Heavy- and light-chain substitutions in an antibody Fv against an NlpC/P60 domain-containing protein

The target is an NlpC/P60 domain-containing protein from Moraxellaceae, and the binder is an antibody Fv.

Target sequence: MWDAIKYDADKYCCEHFLIDAYKHYTGIDISNKLLTSGFFSASNLRQFVPVIEPSQHTIVLFRDKGKAHVGLWIDGRVLHLEPQGVVWQPLDYIKRDFDRVVFYELSE

Starting antibody, heavy and light chains: VH: QVQLQQSGTELKKPGASVKISCKATGYSIKNYYMEWIKQRPGHGLEWIGEIDPSSGKANYNENFKGKATFTANTSSNTVYMQLSSLTSEDSAVYYCARDSYAGALAYWGQGTLVTVSA VL: DIVMTQSQKFMSTSVGDRVSVTCKASQNVGLLLAWYQEKPGQSPKTLIYSVSRRFSGVPDRFTGSASGTDFTLTITNVQSEDLAEYFCQQGWDSPITFGGGTKLEIK

The two are predicted to dock like this:
Amino acid sequence: MWDAIKYDADKYCCEHFLIDAYKHYTGIDISNKLLTSGFFSASNLRQFVPVIEPSQHTIVLFRDKGKAHVGLWIDGRVLHLEPQGVVWQPLDYIKRDFDRVVFYELSE
Amino acid sequence: QVQLQQSGTELKKPGASVKISCKATGYSIKNYYMEWIKQRPGHGLEWIGEIDPSSGKANYNENFKGKATFTANTSSNTVYMQLSSLTSEDSAVYYCARDSYAGALAYWGQGTLVTVSA
Amino acid sequence: DIVMTQSQKFMSTSVGDRVSVTCKASQNVGLLLAWYQEKPGQSPKTLIYSVSRRFSGVPDRFTGSASGTDFTLTITNVQSEDLAEYFCQQGWDSPITFGGGTKLEIK
């Protein structure tokens, strides 16, 4: 489904893929919430609600010092873009590379 | 229902070490980070650090690096914290608490009192 | 480190009253703000996460709100069992940090 998607550190990375995947599965364009004032800043993330249980289309934010990564919760795994391409992986594989994980849902 | 059962009260001399256990029931520890919190009377709550039991990866508050060490045994559904080179400043109640993936601590252990005195 | 400030250490109230416990973050923490209740002789219990969401089993007389970096836990129809110390906590940055606590006394 996503085989043609290619990582480009300057033009198309995990946050751009998240926006495209979210629109594909939900029909909702979240680009204006995320791209206008610093991607995944504390200010932008006030538009999303942290939740304790993931559900279909939950946004998953991974952070440690100096880096952040995002993916989309689909059918019990995280759909996300890595340099080698789009992958669909269990949370446990991804979170090993990060200190913190937060589940987010779009607020009403 | 989720419960976190900690090991009992410890009385230690300066220079010793102590290992506190935190046994989880009602969920598998590999699915959530386990956090450790220090509480001294009059000093509030202080985050020591966390461990991901699925990988053994730990992240420590800078103030506790070299003091605290976290380990996990997924077979026994138990997480451990060892405190080394104990001083009177280490006298406190220590809690384990499970992460929630929402930036909050979801469930707390009952606490373990450690007293360090000569 | 993000400093969480609870400026009132003690508050006194009566059964049936409305009381508000406040907490200020030293910087924007998004919605990663939680409240905990610690009753005498018990471990902390989770009351509120994500500013305003009640944890399972928490009575609806406990509500949370925010204005910028100012956070409020409101308890309506205060009950005798609400005698406790209340702590806020931010989950935005490591180290995660707690407010100094507010002890609520019931007259």
């Amino acid at each position: 489904m996503w085989d043609a998607i290619k990582y480009d550190a300057d033009k198309y990375c995990c946050e751009h893929f998240l926006i495209d995947a979210y629109k594909h599965y939900t029909g909702i364009d979240i680009s204006n919430k995320l791209l206008t004032s610093g991607f995944f800043s504390a200010s932008n993330l006030r538009q999303f609600v942290p939740v304790i249980e993931p559900s279909q289309h939950t946004i998953v934010l991974f952070r440690d010092k100096g880096k952040a990564h995002v993916g989309l919760w689909i059918d019990g795994r995280v759909l996300h873009l890595e340099p080698q391409g789009v992958v669909w992986q269990p949370l446990d594989y991804i979170k090993r590379d990060f200190d913190r994980v937060v589940f987010y849902e779009l607020s009403e | 229902q989720v419960q976190l059962q900690q090991s009992g009260t410890e009385l230690k001399k300066p220079g010793a070490s102590v290992k506190i256990s935190c046994k989880a029931t009602g969920y598998s520890i590999k699915n959530y980070y386990m956090e450790w919190i220090k509480q001294r009377p009059g000093h509030g709550l202080e985050w020591i650090g966390e461990i991901d039991p699925s990988s053994g990866k730990a992240n420590y508050n800078e103030n506790f690096k070299g003091k605290a060490t976290f380990t996990a045994n997924t077979s026994s559904n138990t997480v451990y914290m060892q405190l080394s080179s104990l001083t009177s400043e280490d006298s406190a109640v220590y809690y384990c608490a499970r992460d929630s993936y929402a930036g909050a601590l979801a469930y707390w252990g009952q606490g373990t009192l450690v007293t360090v005195s000569a | 480190d993000i400093v969480m400030t609870q400026s009132q250490k003690f508050m006194s109230t009566s059964v049936g009253d409305r009381v508000s416990v406040t907490c200020k973050a030293s910087q924007n923490v998004g919605l990663l703000l939680a409240w905990y209740q610690e009753k005498p002789g018990q471990s902390p219990k989770t009351l509120i996460y994500s500013v305003s969401r009640r944890f399972s089993g928490v009575p609806d007389r406990f509500t949370g709100s925010a204005s910028g970096t100012d956070f409020t836990l409101t308890i309506t129809n205060v009950q005798s069992e609400d005698l406790a110390e209340y702590f806020c906590q931010q989950g935005w940055d490591s180290p995660i940090t707690f407010g100094g606590g507010t002890k609520l006394e019931i007259k």

Every structure and every verdict on binding below comes from computation, not from an experiment. Residues are counted sequentially along each chain.

The first round combined heavy S54H/S100Y with light R53F. Annotation for this set: predicted strongly affinity-reducing, so the parent sequence stayed as it was. Heavy S54 (CDR-H2) had only grazed the target's D92 and K95, heavy S100 (CDR-H3) had packed against I52, and light R53 (CDR-L2) had lain against V49. The model could not place any of the three replacements reliably. All are much bulkier or more aromatic than serine or arginine, so crowding is a plausible cause, but the set can't be split.

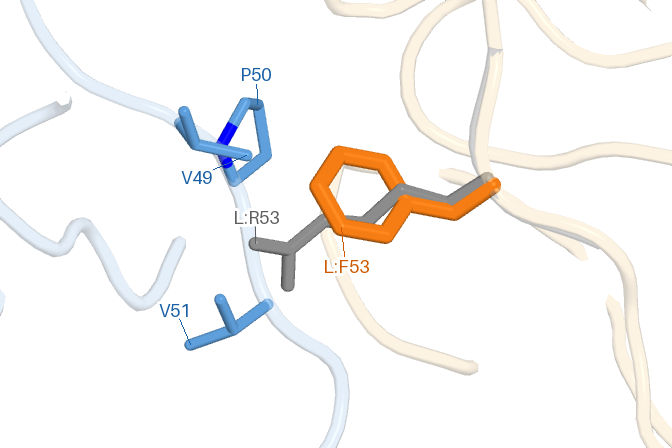
Close-up of light R53F, laid onto the earlier design's pose, near V49, P50 and V51 of the target, with the old side chain gray, the new one orange and the target blue. Throughout, dashed lines are the polar contacts of just the one model drawn; the text goes by what most predictions agree on, which may be fewer bonds.

Next came light S50A/G91P. Against the parent sequence, the prediction was much worse, and neither substitution was kept. Light S50 (CDR-L2) had used its side chain to hydrogen-bond the backbone of the target's P50 while also packing on that proline. Light G91 (CDR-L3) had made a backbone hydrogen bond to R100. The new pose was too uncertain to read contacts from. Alanine has no polar side-chain group, so the bond to P50 could not have survived, which may be part of the loss.

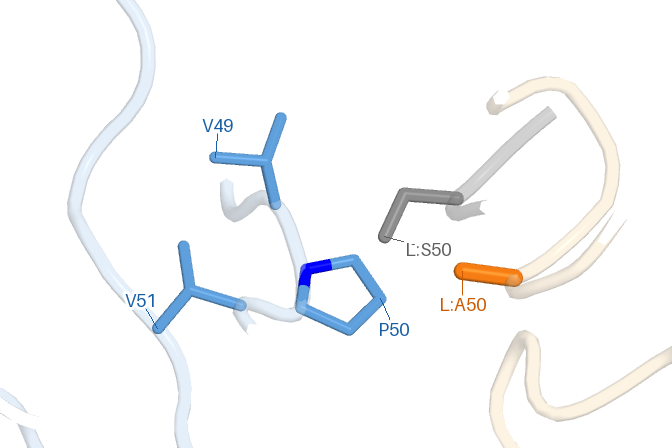
Close-up of light S50A near V49, P50 and V51 of the target.

The third round paired heavy S100I with light R53Y. What this pair does to binding, relative to the parent sequence, is reduce it sharply, according to the model. The parent sequence was unchanged. The starting contacts were again heavy S100 against I52 and light R53 against V49, and again no trustworthy placement came out for the new residues. Isoleucine might have been expected to suit a neighbor like I52, but its extra bulk may not fit there. The pairing leaves open which change did the harm.

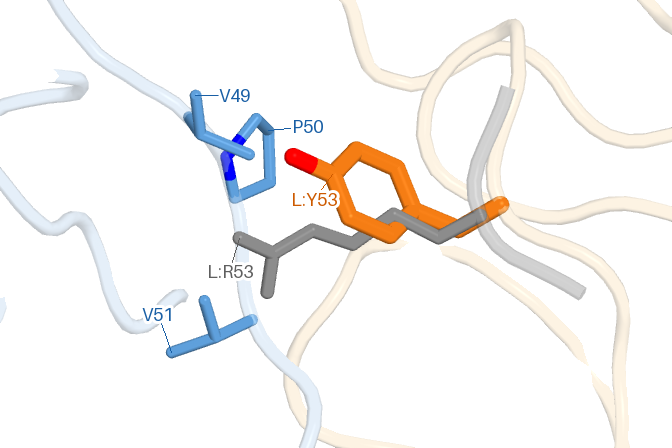
Close-up of light R53Y near V49, P50 and V51 of the target.

Light G30E was tested by itself. Its predicted effect on affinity was detrimental, and the glycine stayed. Light G30 sits in CDR-L1, where its backbone hydrogen-bonded the target's R46. In the variant that bond was gone and E30 packed on L45 instead. Light W92 also lost its packing on S41 and A42, while heavy Y101 gained a hydrogen bond to K95. A likely reason is that a charged glutamate gains little from resting on a greasy leucine.

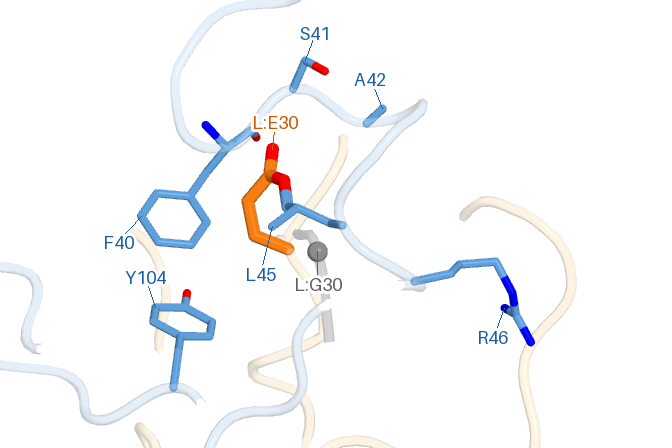
Close-up of light G30E near F40, S41, A42, L45, R46 and Y104 of the target.

Heavy K57R was also a lone substitution. I'd call it a predicted winner for binding the target, and it was carried forward into the parent sequence. Heavy K57 (CDR-H2) had formed a salt bridge with the target's D99 and a side-chain hydrogen bond to the backbone of F98. R57 kept both, added a salt bridge with D64, and packed on D97 and F98. Arginine keeps the positive charge on a larger, flatter group, which probably helps it serve two acids at once.

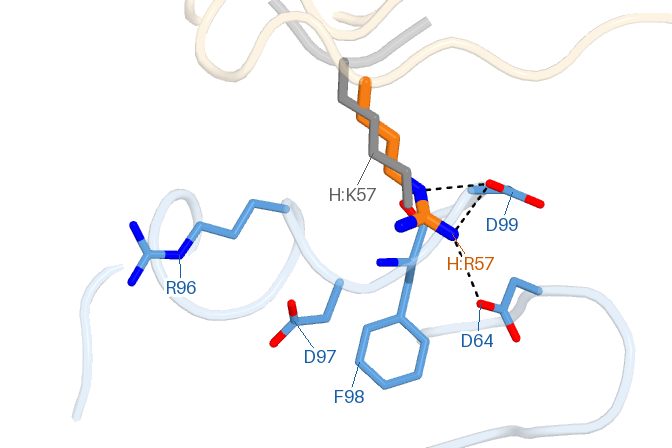
Close-up of heavy K57R near D64, R96, D97, F98 and D99 of the target.

Then heavy Y101I was combined with light W92Q/I96Q. Annotation for the trio: predicted strongly affinity-reducing, and none was adopted. Heavy Y101 (CDR-H3) had packed on the target's L91, V101 and F103 and shared a backbone-to-backbone hydrogen bond with F103. Light W92 (CDR-L3) had covered S41, A42, L45 and R63, with backbone hydrogen bonds to R63 and R100. Light I96 merely grazed R100. The variant had no dependable pose. Removing two large aromatic side chains probably cost much of the packing, though the blame can't be divided.

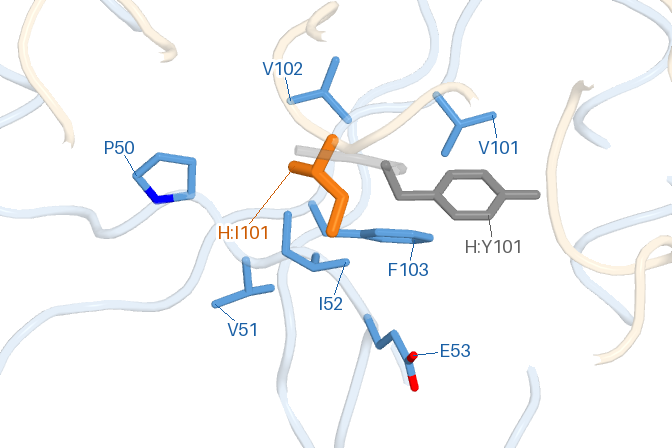
Close-up of heavy Y101I near P50, V51, I52, E53, V101, V102 and F103 of the target.

Heavy R57Y went in with light R53I. Against the parent sequence, this was predicted to be much worse, and R57 and R53 both remained. Heavy R57 had bridged the target's D64 and D99. Y57 kept only a hydrogen bond to D99. Light I53 just brushed V49 and P50, where R53 had packed on V49. Heavy S54 also lost its hydrogen bond to K95. Tyrosine carries no positive charge to pair with the two acids, a probable contributor, although R53I may have added to the damage.

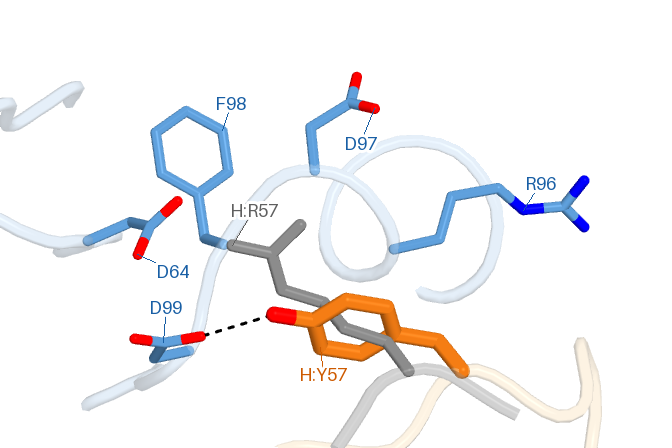
Close-up of heavy R57Y near D64, R96, D97, F98 and D99 of the target.

Heavy Y33I/D99T and light G91S were made together. What this set does to binding, by prediction, is reduce it heavily, so the parent sequence carried on. Heavy Y33 (CDR-H1) had packed on the target's D99 and V101 and hydrogen-bonded the backbone of K95 and F98. Heavy D99 (CDR-H3) had only light contact with V101, and light G91 only light contact with R100. None of the new residues could be placed with confidence. Isoleucine has neither the ring nor the hydroxyl of tyrosine, which may matter most here, but that isn't isolated.

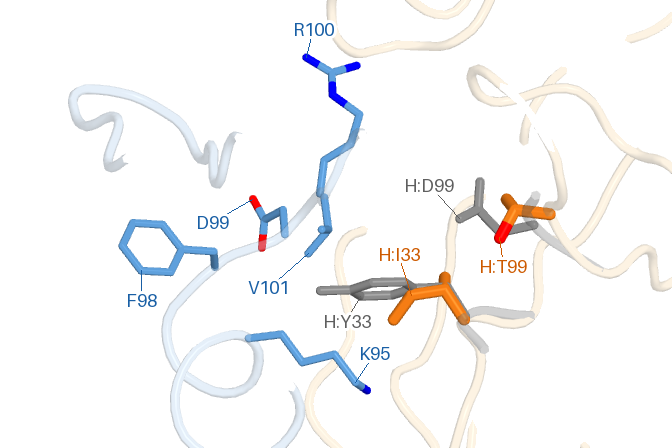
Close-up of heavy Y33I and D99T, laid onto the earlier design's pose, near K95, F98, D99, R100 and V101 of the target.

The following round joined heavy N31S/Y33F with light L31K. The predicted effect on affinity was beneficial, and all three entered the parent sequence. Heavy S31 (CDR-H1) still made only slight contact, now with the target's K95 as well as D92. Heavy F33 gave up the hydrogen bonds of Y33 but packed on D99, R100 and V101. Light K31 (CDR-L1) dropped the packing of L31 on V49, held on to R46 and P50, and hydrogen-bonded the backbone of R46. That polar contact, unavailable to leucine, may have helped; the credit can't be assigned to one change.

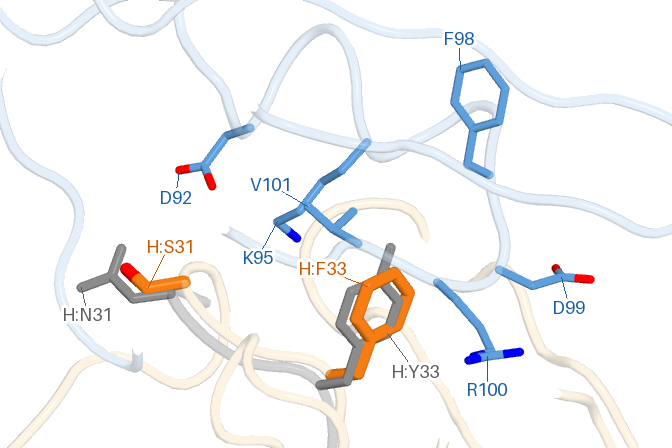
Close-up of heavy Y33F and N31S near D92, K95, F98, D99, R100 and V101 of the target.

Light V29I/S94D came next. I'd call the pair neutral for binding the target, as far as the prediction goes, and the parent sequence was left alone. Light V29 (CDR-L1) grazed the target's A42, and so did I29. Light S94 (CDR-L3) had touched R100 lightly, whereas D94 formed a salt bridge with R100 but also sat near the like-charged D99. Attraction to one and repulsion from the other may roughly cancel.

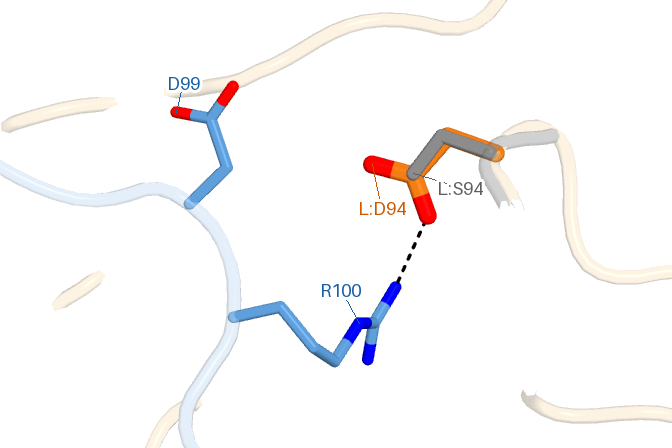
Close-up of light S94D near D99 and R100 of the target.

Heavy Y101F was tried with light K31Q. Annotation: predicted affinity-reducing, with neither carried forward. F101 kept the packing on the target's L91, V101 and F103 and the backbone bond to F103. Light Q31 kept its packing on R46 and P50, along with the hydrogen bond to the backbone of R46, and added one to the backbone of F48. These contacts don't explain the loss, and the two substitutions weren't separated.

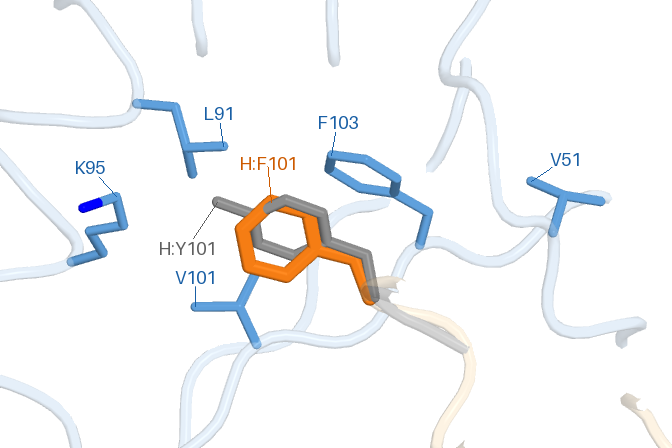
Close-up of heavy Y101F near V51, L91, K95, V101 and F103 of the target.

Heavy A104S was tested alone. Against the parent sequence, the prediction came out equivalent, so alanine stayed. Residue 104 is in CDR-H3 but had no steady contact with the target, either as alanine or as serine. A small swap away from the interface would be expected to change little.

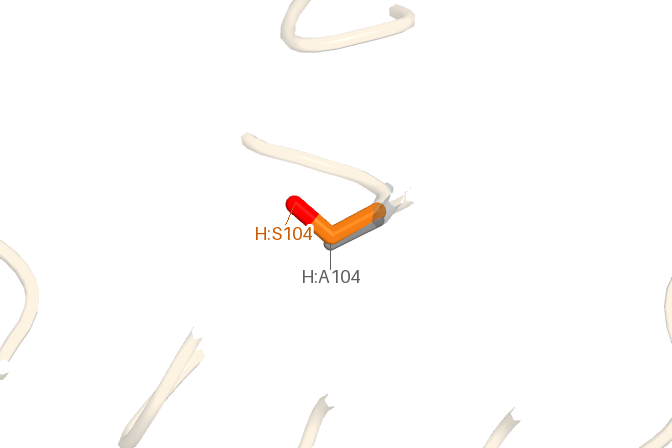
Close-up of heavy A104S, with no target residue close enough to be drawn.

Heavy D52N was paired with light R53K. What the pair does to binding, relative to the parent sequence, is improve it in the model, and both were carried forward. Heavy D52 (CDR-H2) had a salt bridge with the target's K95; N52 only grazed K95 and R96. Light K53 barely met P50, where R53 had packed on V49. Elsewhere, heavy S31 gained a backbone hydrogen bond to K95 and heavy Y101 a hydrogen bond to the same lysine, while heavy K30 and S54 lost theirs. With contacts both won and lost, the gain has no clear explanation.

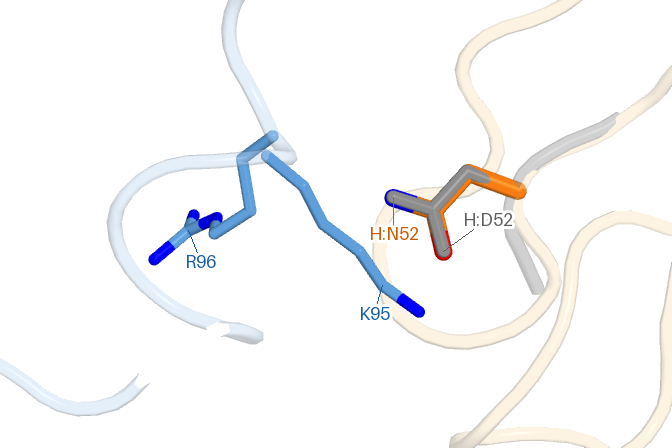
Close-up of heavy D52N near K95 and R96 of the target.

Heavy F33Y/R57K and light D93T followed. The predicted effect on affinity was detrimental, and the parent sequence kept all three of its residues. Y33 regained hydrogen bonds to the backbone of the target's K95 and F98 and kept its packing. K57, however, held a salt bridge with D64 only, losing the one with D99. Light D93 (CDR-L3) had bridged R63, which T93 merely grazed. Lost charge pairing probably outweighed the regained hydrogen bonds, though the shares are unknown.

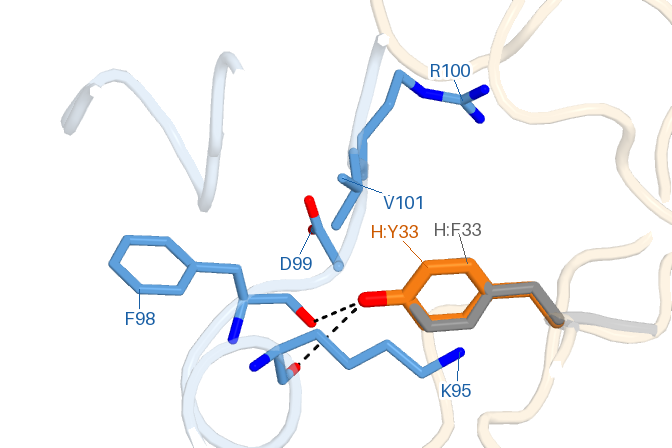
Close-up of heavy F33Y near K95, F98, D99, R100 and V101 of the target.

Heavy F33Y/N52R was then combined with light K53H. I'd call the set a clear loser for binding the target on the predicted evidence, and it was dropped. Y33 again reached the backbone of K95 and F98, but packed only on D99. R52 packed on K95 and hydrogen-bonded its backbone, while H53 grazed V49. Heavy R57 lost its packing on D97 and F98. Placing a positive arginine against a positive lysine is a likely penalty, but three changes were made at once.

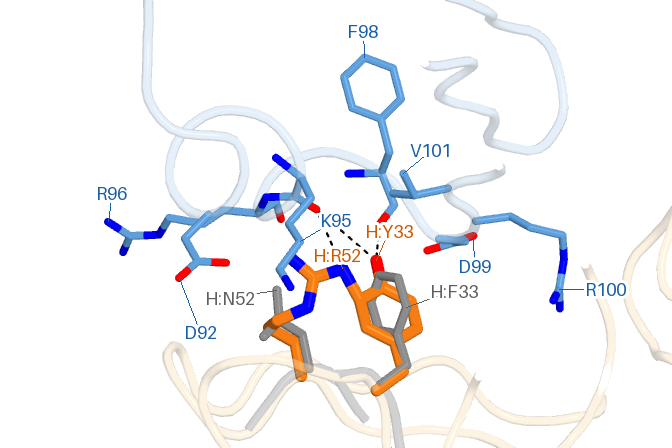
Close-up of heavy F33Y and N52R near D92, K95, R96, F98, D99, R100 and V101 of the target.

Heavy R57H/S100G was the last round. Annotation: predicted strongly affinity-reducing, and the parent sequence stood. R57 had its salt bridges with the target's D64 and D99, and S100 had light contact with V51 and I52. Neither replacement could be placed reliably. Histidine is shorter than arginine and often uncharged, so it probably can't replace both bridges; the part played by S100G is unknown.

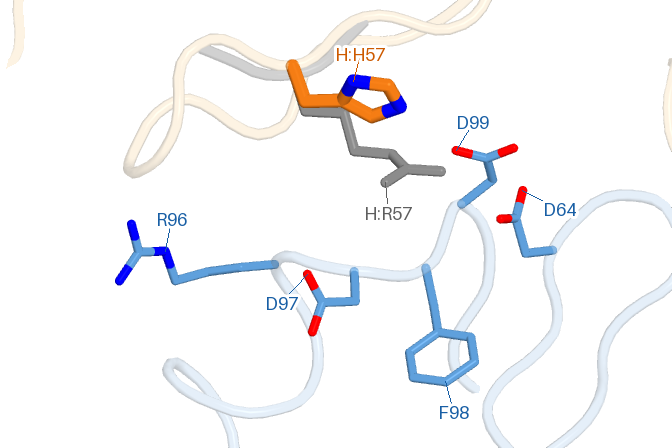
Close-up of heavy R57H, laid onto the earlier design's pose, near D64, R96, D97, F98 and D99 of the target.

The overall best is therefore the design that emerged from the D52N/R53K round. It carries heavy N31S/Y33F/D52N/K57R and light L31K/R53K, and is predicted to bind far better than the starting antibody.

Final antibody, heavy and light chains: VH: QVQLQQSGTELKKPGASVKISCKATGYSIKSYFMEWIKQRPGHGLEWIGEINPSSGRANYNENFKGKATFTANTSSNTVYMQLSSLTSEDSAVYYCARDSYAGALAYWGQGTLVTVSA VL: DIVMTQSQKFMSTSVGDRVSVTCKASQNVGKLLAWYQEKPGQSPKTLIYSVSKRFSGVPDRFTGSASGTDFTLTITNVQSEDLAEYFCQQGWDSPITFGGGTKLEIK

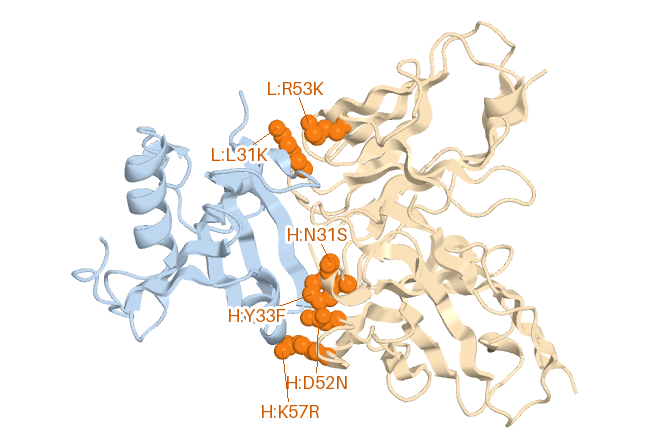
The whole final complex, with the target pale blue, the binder pale orange and the side chains that differ from the start shown as orange spheres.

As for what this target wants, the predictions favor a long, positive side chain at heavy 57, facing the target's D64 and D99. Arginine beat lysine there on its own, and tyrosine and histidine appeared only in sets that fared far worse. Heavy 33 favors an aromatic: phenylalanine is in the best design, while the two returns to tyrosine came in losing combinations. Heavy 101 favors tyrosine over L91, V101 and F103, though its rivals were never tested alone. Near K95, asparagine at heavy 52 is preferred to a second positive charge, with the same caution.

On the light chain, keep glycine at 30, the clearest result there, since glutamate lost by itself. Lysine at 31 suits the backbone of R46, W92 covers S41, A42 and L45, and D93 pairs with R63. S50 and G91 are also best left alone, on less certain evidence. Avoid bulk at heavy 100, and be wary of aromatic or greasy residues at light 53; both warnings rest on combined changes. Heavy 104 tolerated serine, and light 29 and 94 tolerated their joint change, so those positions seem to offer little to gain.